Mutating a nanobody against a bacterial chemoreceptor zinc-binding domain-containing protein

Target sequence: MNDSEKKEKINAAISAHFAWFGRIKNAIATGKSEFNPDVVKADSKCEFGQWIYSDMRGMCPNEKVFQDIRTTHAEFHKLASEALSMALSGQQAAATNEIAPSGKLTILSGKLVLLLRQL

Starting nanobody, numbered sequentially like the target: QVQLVESGGGLVQAGASLRLSCAASGSLLSSPMAYMGWYRQAPGKQRELVAAILWSVALTNYADSVKGRFTISRDRAKNMVYLQMNSLKPEDTAVYYCNFYVVLGSEIEESWGQGTQVTVSS

Structure prediction before any mutation:
């Protein structure tokens, strides 16, 4: 994979995960979602997760970077699932706090981007 | 758009220190998803991340090769990002670029400085 293809794949992964902020905002506003929190929790089902569990390890500068990406991504899915569940169960204020500028999901997304900028 | 101006490069001997500065301007710095960083590129090598910082909360990340020696910091009042480089080695020789990266929903915007040369002689 050349540098341009790698950059495109990384940016696509970032964009896809930031789409969760819009999905959670919509669930907060409507009380509904086409996404099931139990399915969202699984980090291995999205395209980026499939890449992590296939050939990403060999692209990382060392094992610690790979494990940091893997665990941060898994925690993202856990928190996204929790925020979505809050939105669907009438806990709109709690869900809003998770996706606020200083919220847990926002900070974790920031960490994931920082890690991915190493590749 | 964000404009970036680097300074602080030069020629030093191994074991010395340098401090790089990057002056940033533009409205996108206020974004909660704005990142500043330093990349470097040695001749014949790919550009690689050195250090990055999430602008809003100062969350940082470092390449393993520079951990414990380099420190990224920012001054939000002055719109400055800094790279303190201690215990410099010949392998740190490269052009160092200031970088801005922001996620705006599904869009990504990125800006680069012109670069500043760091040369570490043995």
């Amino acid at each position: 994979m050349n540098d341009s293809e790698k950059k495109e794949k990384i940016n696509a992964a970032i964009s896809a995960h930031f789409a969760w902020f819009g999905r959670i905002k919509n669930a907060i506003a409507t009380g509904k979602s086409e996404f099931n929190p139990d399915v969202v929790k699984a980090d291995s089902k999205c395209e980026f997760g499939q890449w992590i569990y296939s050939d990403m390890r060999g692209m990382c500068p060392n094992e610690k970077v790979f494990q940091d990406i893997r665990t941060t991504h898994a925690e993202f899915h856990k928190l996204a699932s929790e925020a979505l569940s809050m939105a669907l169960s009438g806990q709109q204020a709690a869900a809003t706090n998770e996706i606020a500028p200083s919220g847990k999901l926002t900070i974790l997304s920031g960490k994931l981007v920082l890690l991915l900028r190493q590749l | 758009q964000v404009q970036l101006v680097e300074s602080g490069g030069g020629l030093v001997q191994a074991g010395a220190s340098l401090r790089l500065s990057c002056a940033a301007s533009g409205s996108l710095l206020s974004s909660p998803m704005a990142y500043m960083g330093w990349y470097r590129q040695a001749p014949g090598k790919q550009r690689e991340l050195v250090a990055a910082i999430l602008w809003s909360v100062a969350l940082t990340n470092y390449a393993d090769s520079v951990k414990g020696r380099f420190t990224i910091s920012r001054d939000r009042a002055k719109n400055m990002v800094y790279l303190q480089m201690n215990s410099l080695k010949p392998e740190d020789t490269a052009v160092y670029y200031c970088n801005f990266y922001v996620v705006l929903g599904s869009e990504i915007e990125e800006s680069w400085g012109q670069g500043t040369q760091v040369t570490v002689s043995s």

All structures and outcomes here are computed predictions rather than measurements.

Mutant 1. Carrying M33I + E110Q, the binder is predicted to attach far less firmly than the starting design. Met33 in CDR1 originally rests against the target's Phe18, and Glu110 in CDR3 forms salt bridges with the target's Lys7 and Arg117. The mutant has no reliable pose. Losing the negative charge is a plausible cause, but the pair does not isolate it.

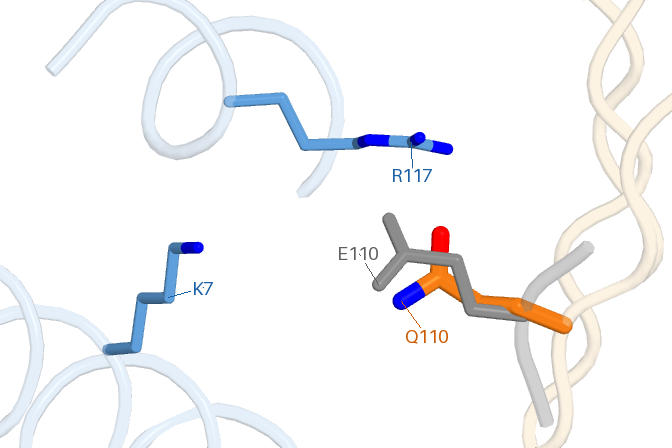
E110Q beside target Lys7 and Arg117, with the old side chain gray, the new one orange and target residues blue. These views use one predicted model apiece and draw its polar contacts as dashes; a bond that most other predictions lack is treated as absent in the text.

Mutant 2. With P32V + V57Y, the binder is expected to bind more readily. In CDR1, Val32 only grazes the target's Pro101 and Thr106, whereas proline packed against Pro101. In CDR2, Tyr57 keeps valine's contact with target Ile107 and adds a hydrogen bond to the Pro101 backbone. That bond may help, though neither mutation is tested alone. Both enter the running best.

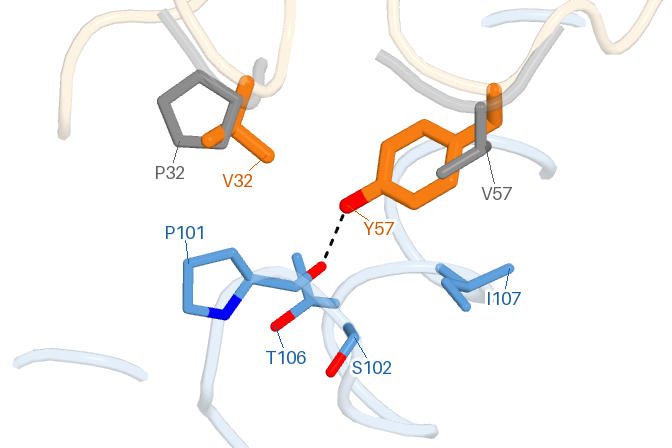
V57Y and P32V with target Pro101, Ser102, Thr106 and Ile107.

Mutant 3. The binder carrying Y35I + S106V outperforms the running best in predicted binding. Ile35 in CDR1 gives up tyrosine's packing and backbone hydrogen bond at target Gly110, keeps Val113 and Leu114, and reaches Arg117. Val106 in CDR3 retains the backbone hydrogen bond to target Ser15 and adds packing on Ala19. Compact, greasy side chains seem to suit both helical patches, and both mutations are carried forward.

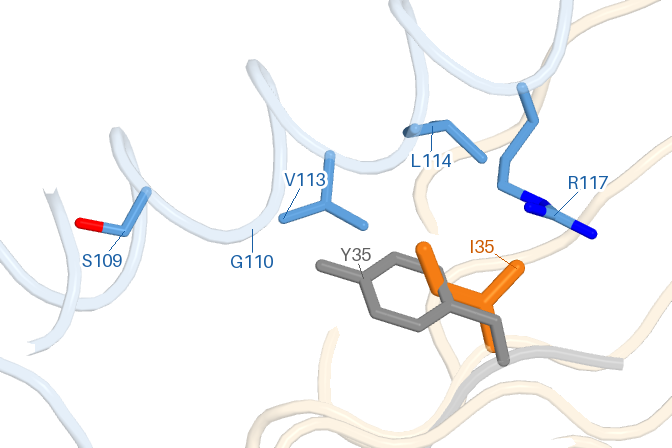
Y35I with target Ser109, Gly110, Val113, Leu114 and Arg117.

Mutant 4. Carrying L54F, the binder should attach much less firmly, by prediction. This CDR2 residue lies against the target's Gly110 before and after, but the binder's Leu49 loses its packing on Arg117 and its Tyr57 loses Ile107. Glycine lets a partner approach the helix closely, so the larger ring may nudge the binder out of place.

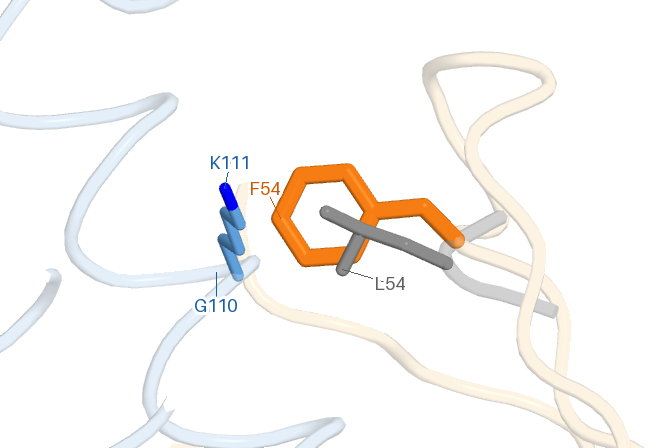
L54F with target Gly110 and Lys111.

Mutant 5. With L59W + V103F, predicted binding falls sharply. Leu59 in CDR2 only brushes the target's Ile107 and Leu114, while Val103 in CDR3 sits against its Phe18. With both enlarged, no dependable pose emerges. Crowding is possible, but cannot be assigned to either ring.

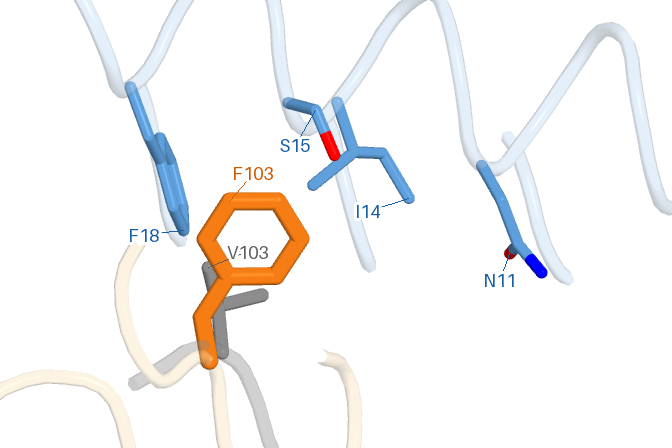
V103F with target Asn11, Ile14, Ser15 and Phe18.

Mutant 6. The binder carrying L54P + Y101F falls far behind the running best in modelled binding. Pro54 loses leucine's contact with target Gly110. Phe101 in CDR3 still packs on the target's Ile14, Val113 and Arg117, but lacks the hydroxyl that bonded to Asn11. The framework's Gln46 and Leu49 also lose contacts. Either mutation could be responsible.

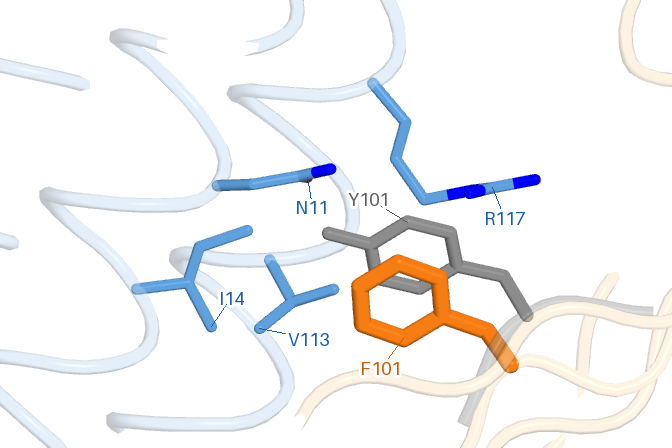
Y101F with target Asn11, Ile14, Val113 and Arg117.

Mutant 7. Carrying Y57V + V106S, the binder is predicted to hold far less firmly. Both positions revert to their starting residues. Val57 touches target Ser102 in place of the Pro101 hydrogen bond and Ile107 packing, and Ser106 keeps its bond to target Ser15 but loses Ala19. This suggests that at least one of Tyr57 and Val106 contributes to the earlier gains.

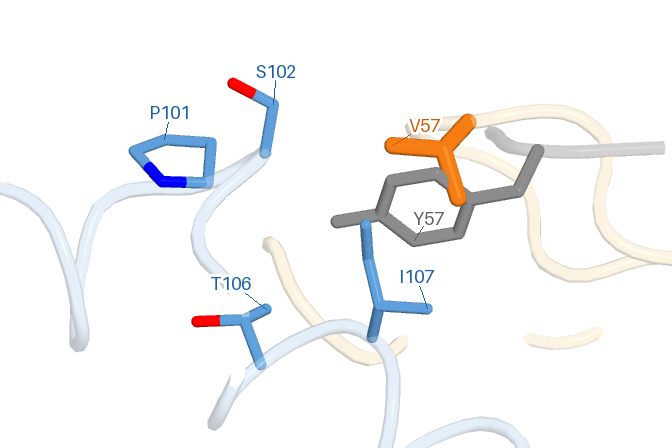
Y57V with target Pro101, Ser102, Thr106 and Ile107.

Mutant 8. With V106F, the binder is expected to bind much less readily. Like valine, Phe106 bonds through the backbone to target Ser15 and packs on Ala19, so the contacts do not explain the drop. The ring may be too bulky for this spot.

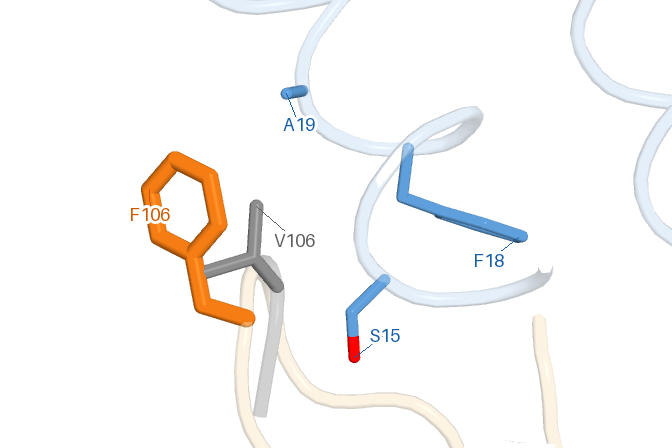
V106F with target Ser15, Phe18 and Ala19.

Mutant 9. The binder carrying I35K + L54Y badly underperforms the running best in computed binding. Ile35 had packed on the target's Val113, Leu114 and Arg117, and Leu54 on its Gly110. The mutant cannot be placed with confidence. A positive charge by a greasy patch and an arginine is probably unwelcome, and Tyr54 repeats the bulk of Phe54.

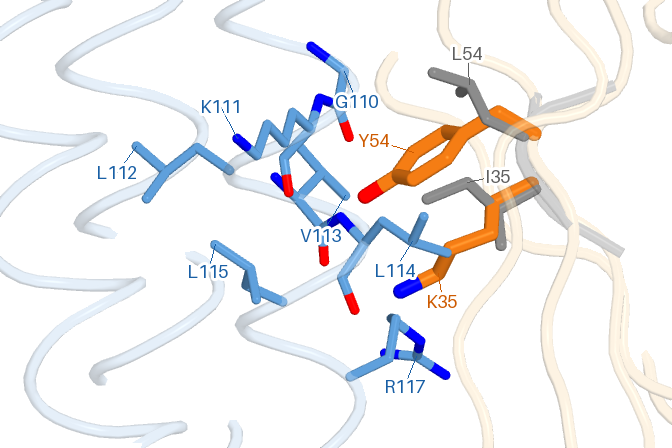
L54Y and I35K laid onto the earlier design's pose, with target Gly110 through Leu115 and Arg117.

Mutant 10. Carrying I35F + I108V, the binder attaches less firmly in the prediction. Phe35 trades target Arg117 for Gly110 while keeping Val113 and Leu114. The shorter Val108 in CDR3 keeps target Asn11 but no longer reaches Ile14. The binder's Tyr57 and Asn61 also lose packing. Extra bulk at one site or lost reach at the other could account for this.

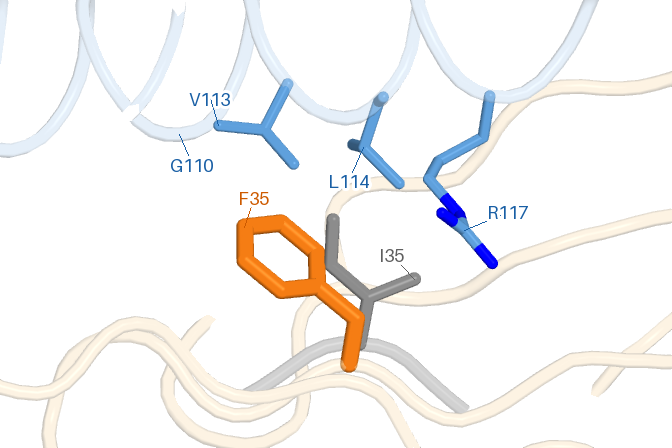
I35F with target Gly110, Val113, Leu114 and Arg117.

Mutant 11. With Y101N, expected binding is far weaker. Tyr101 hydrogen-bonds to the target's Asn11 and lies against Ile14, Val113 and Arg117, linking two helices. Asparagine yields no trustworthy pose. It can make hydrogen bonds, but presumably lacks the reach and surface of the ring.

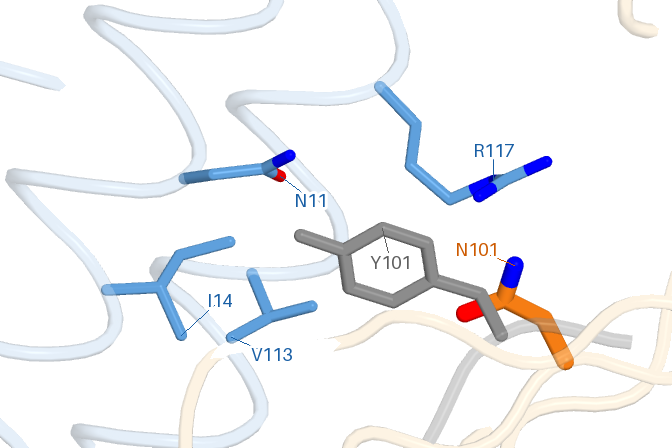
Y101N with target Asn11, Ile14, Val113 and Arg117.

Mutant 12. The binder carrying E110V trails far behind the running best in predicted binding. The salt bridges to the target's Lys7 and Arg117 disappear, and valine makes no lasting contact. This single mutation points to a need for negative charge here, consistent with the result for the pair containing E110Q.

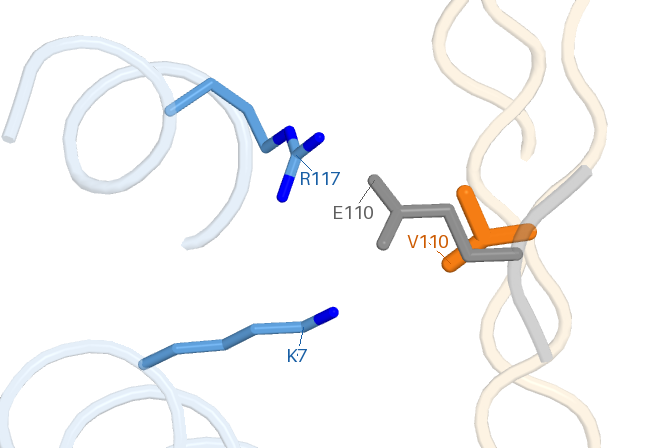
E110V with target Lys7 and Arg117.

Mutant 13. Carrying W55M, the binder is predicted to attach more firmly. Neither tryptophan nor methionine at this CDR2 position makes steady contact with the target, so the contacts leave the gain unexplained. An indirect effect on the loop is possible. Met55 joins the running best.

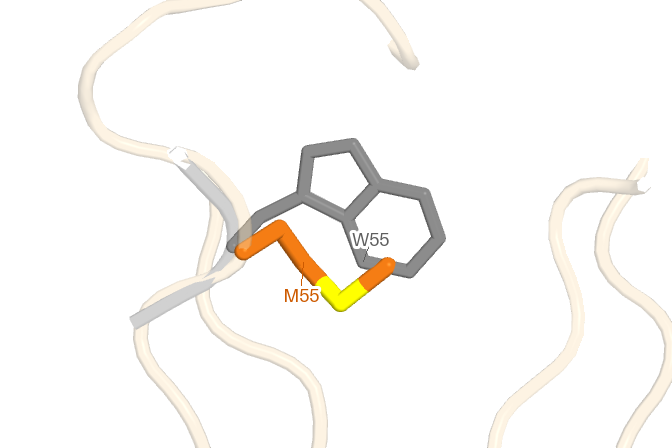
W55M, with no target residue close enough to be drawn.

Mutant 14. With V103L, the binder is expected to bind less readily. Leu103 keeps valine's packing on the target's Ile14 and Phe18 and adds Val113, but the binder's Asn61 loses its hydrogen bond to the Leu114 backbone. Leucine's shape may shift the fit enough to outweigh the new contact.

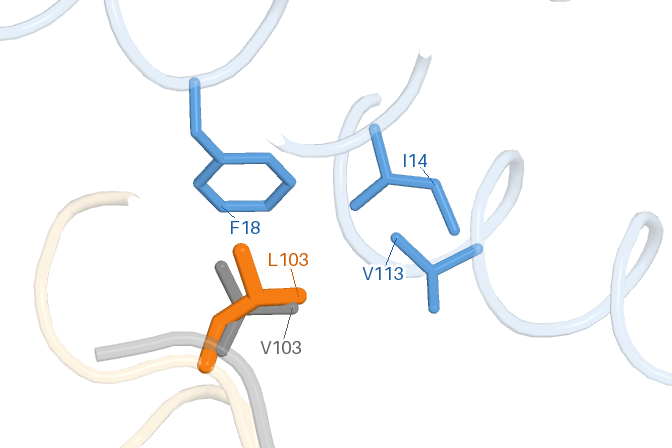
V103L with target Ile14, Phe18 and Val113.

Mutant 15. The binder carrying V103I roughly matches the running best in modelled binding. Ile103 also adds target Val113 to Ile14 and Phe18, while the binder's Val106 loses its packing on Phe18. Isoleucine branches next to the backbone as valine does, which may be why it fares better than leucine. Val103 stays.

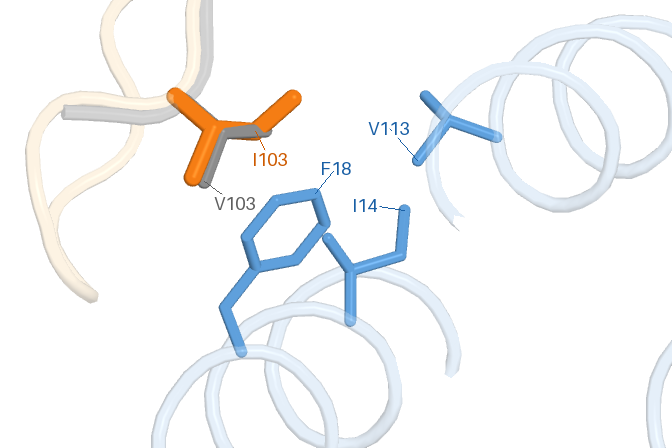
V103I with target Ile14, Phe18 and Val113.

Mutant 16. Carrying I53T + Y101D, the binder is predicted to attach far less firmly and has no well-defined pose. Ile53 in CDR2 had only skimmed target Leu114, whereas Tyr101 had engaged target Asn11, Ile14, Val113 and Arg117. Given the result for Y101N, losing the ring is the likelier cause, though the threonine's share is unknown.

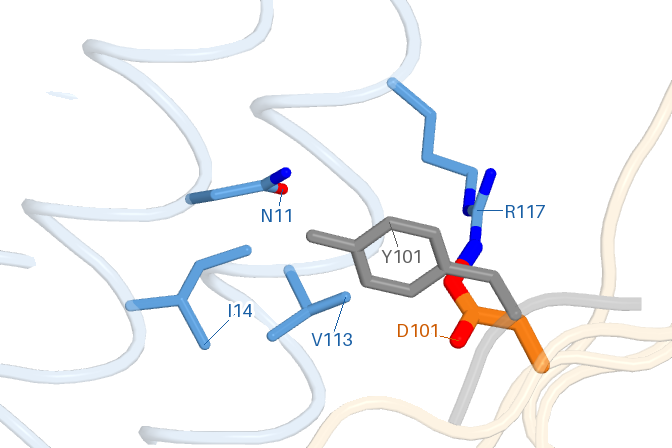
Y101D with target Asn11, Ile14, Val113 and Arg117.

Mutant 17. With S31L + V106A, computed binding is weaker. Position 31 in CDR1 makes no steady target contact with either residue. Ala106 keeps the backbone bond to target Ser15 but loses valine's packing on Phe18 and Ala19. Alanine is probably too small, although an effect of Leu31 cannot be excluded.

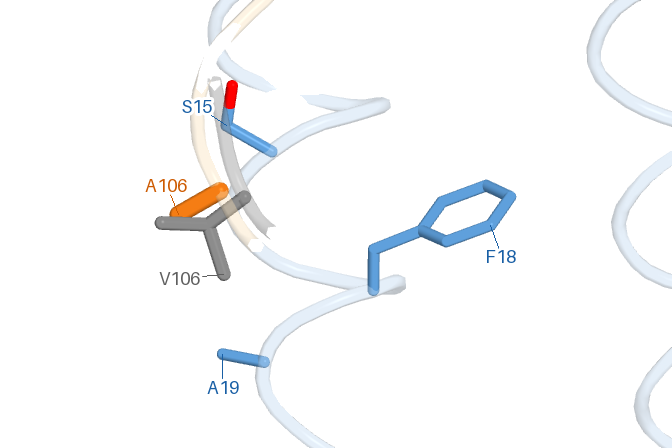
V106A with target Ser15, Phe18 and Ala19.

The overall best is mutant 13, which carries P32V + Y35I + W55M + V57Y + S106V. It has a confidently modelled interface and is predicted to bind far better than the starting design.

Final sequence: QVQLVESGGGLVQAGASLRLSCAASGSLLSSVMAIMGWYRQAPGKQRELVAAILMSYALTNYADSVKGRFTISRDRAKNMVYLQMNSLKPEDTAVYYCNFYVVLGVEIEESWGQGTQVTVSS

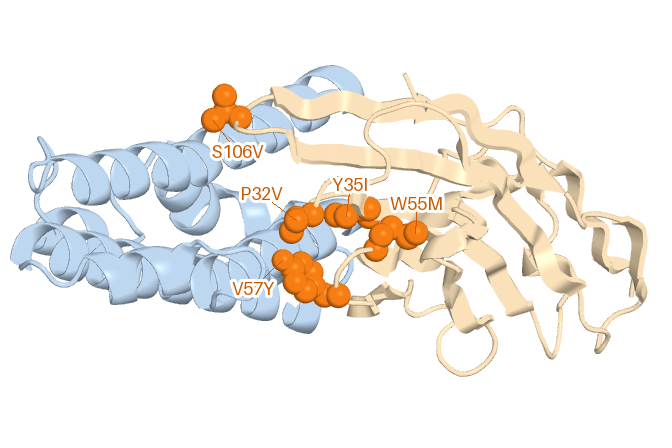
The final complex, with the target pale blue, the binder pale orange and side chains that differ from the start as orange spheres.

The predictions favor a binder that covers the target's greasy helical surface and pairs with its nearby positive charges. In CDR3, they favor tyrosine at 101, packing on target Ile14, Val113 and Arg117 while bonding to Asn11, and glutamate at 110, facing Lys7 and Arg117. The binder's Tyr39 and Asn99 also hydrogen-bond to that arginine, though neither is varied.

Around these, the predictions prefer moderately sized hydrophobic residues: valine or isoleucine at binder position 103 against target Ile14 and Phe18, valine at 106 against Phe18 and Ala19, and leucine at 54 over Gly110. Changes made in pairs give less certain support to isoleucine at 35 on target Val113 and Leu114, isoleucine at 108 on Asn11 and Ile14, and tyrosine at 57 reaching the Pro101 backbone. Methionine is preferred to tryptophan at 55 for no evident reason.

The predictions disfavor aromatic rings at binder positions 54 and 106, leucine at 103, a small polar residue at 101 and loss of the charge at 110. They also caution against judging by contacts alone, since a larger side chain can keep or add contacts and still lower predicted binding.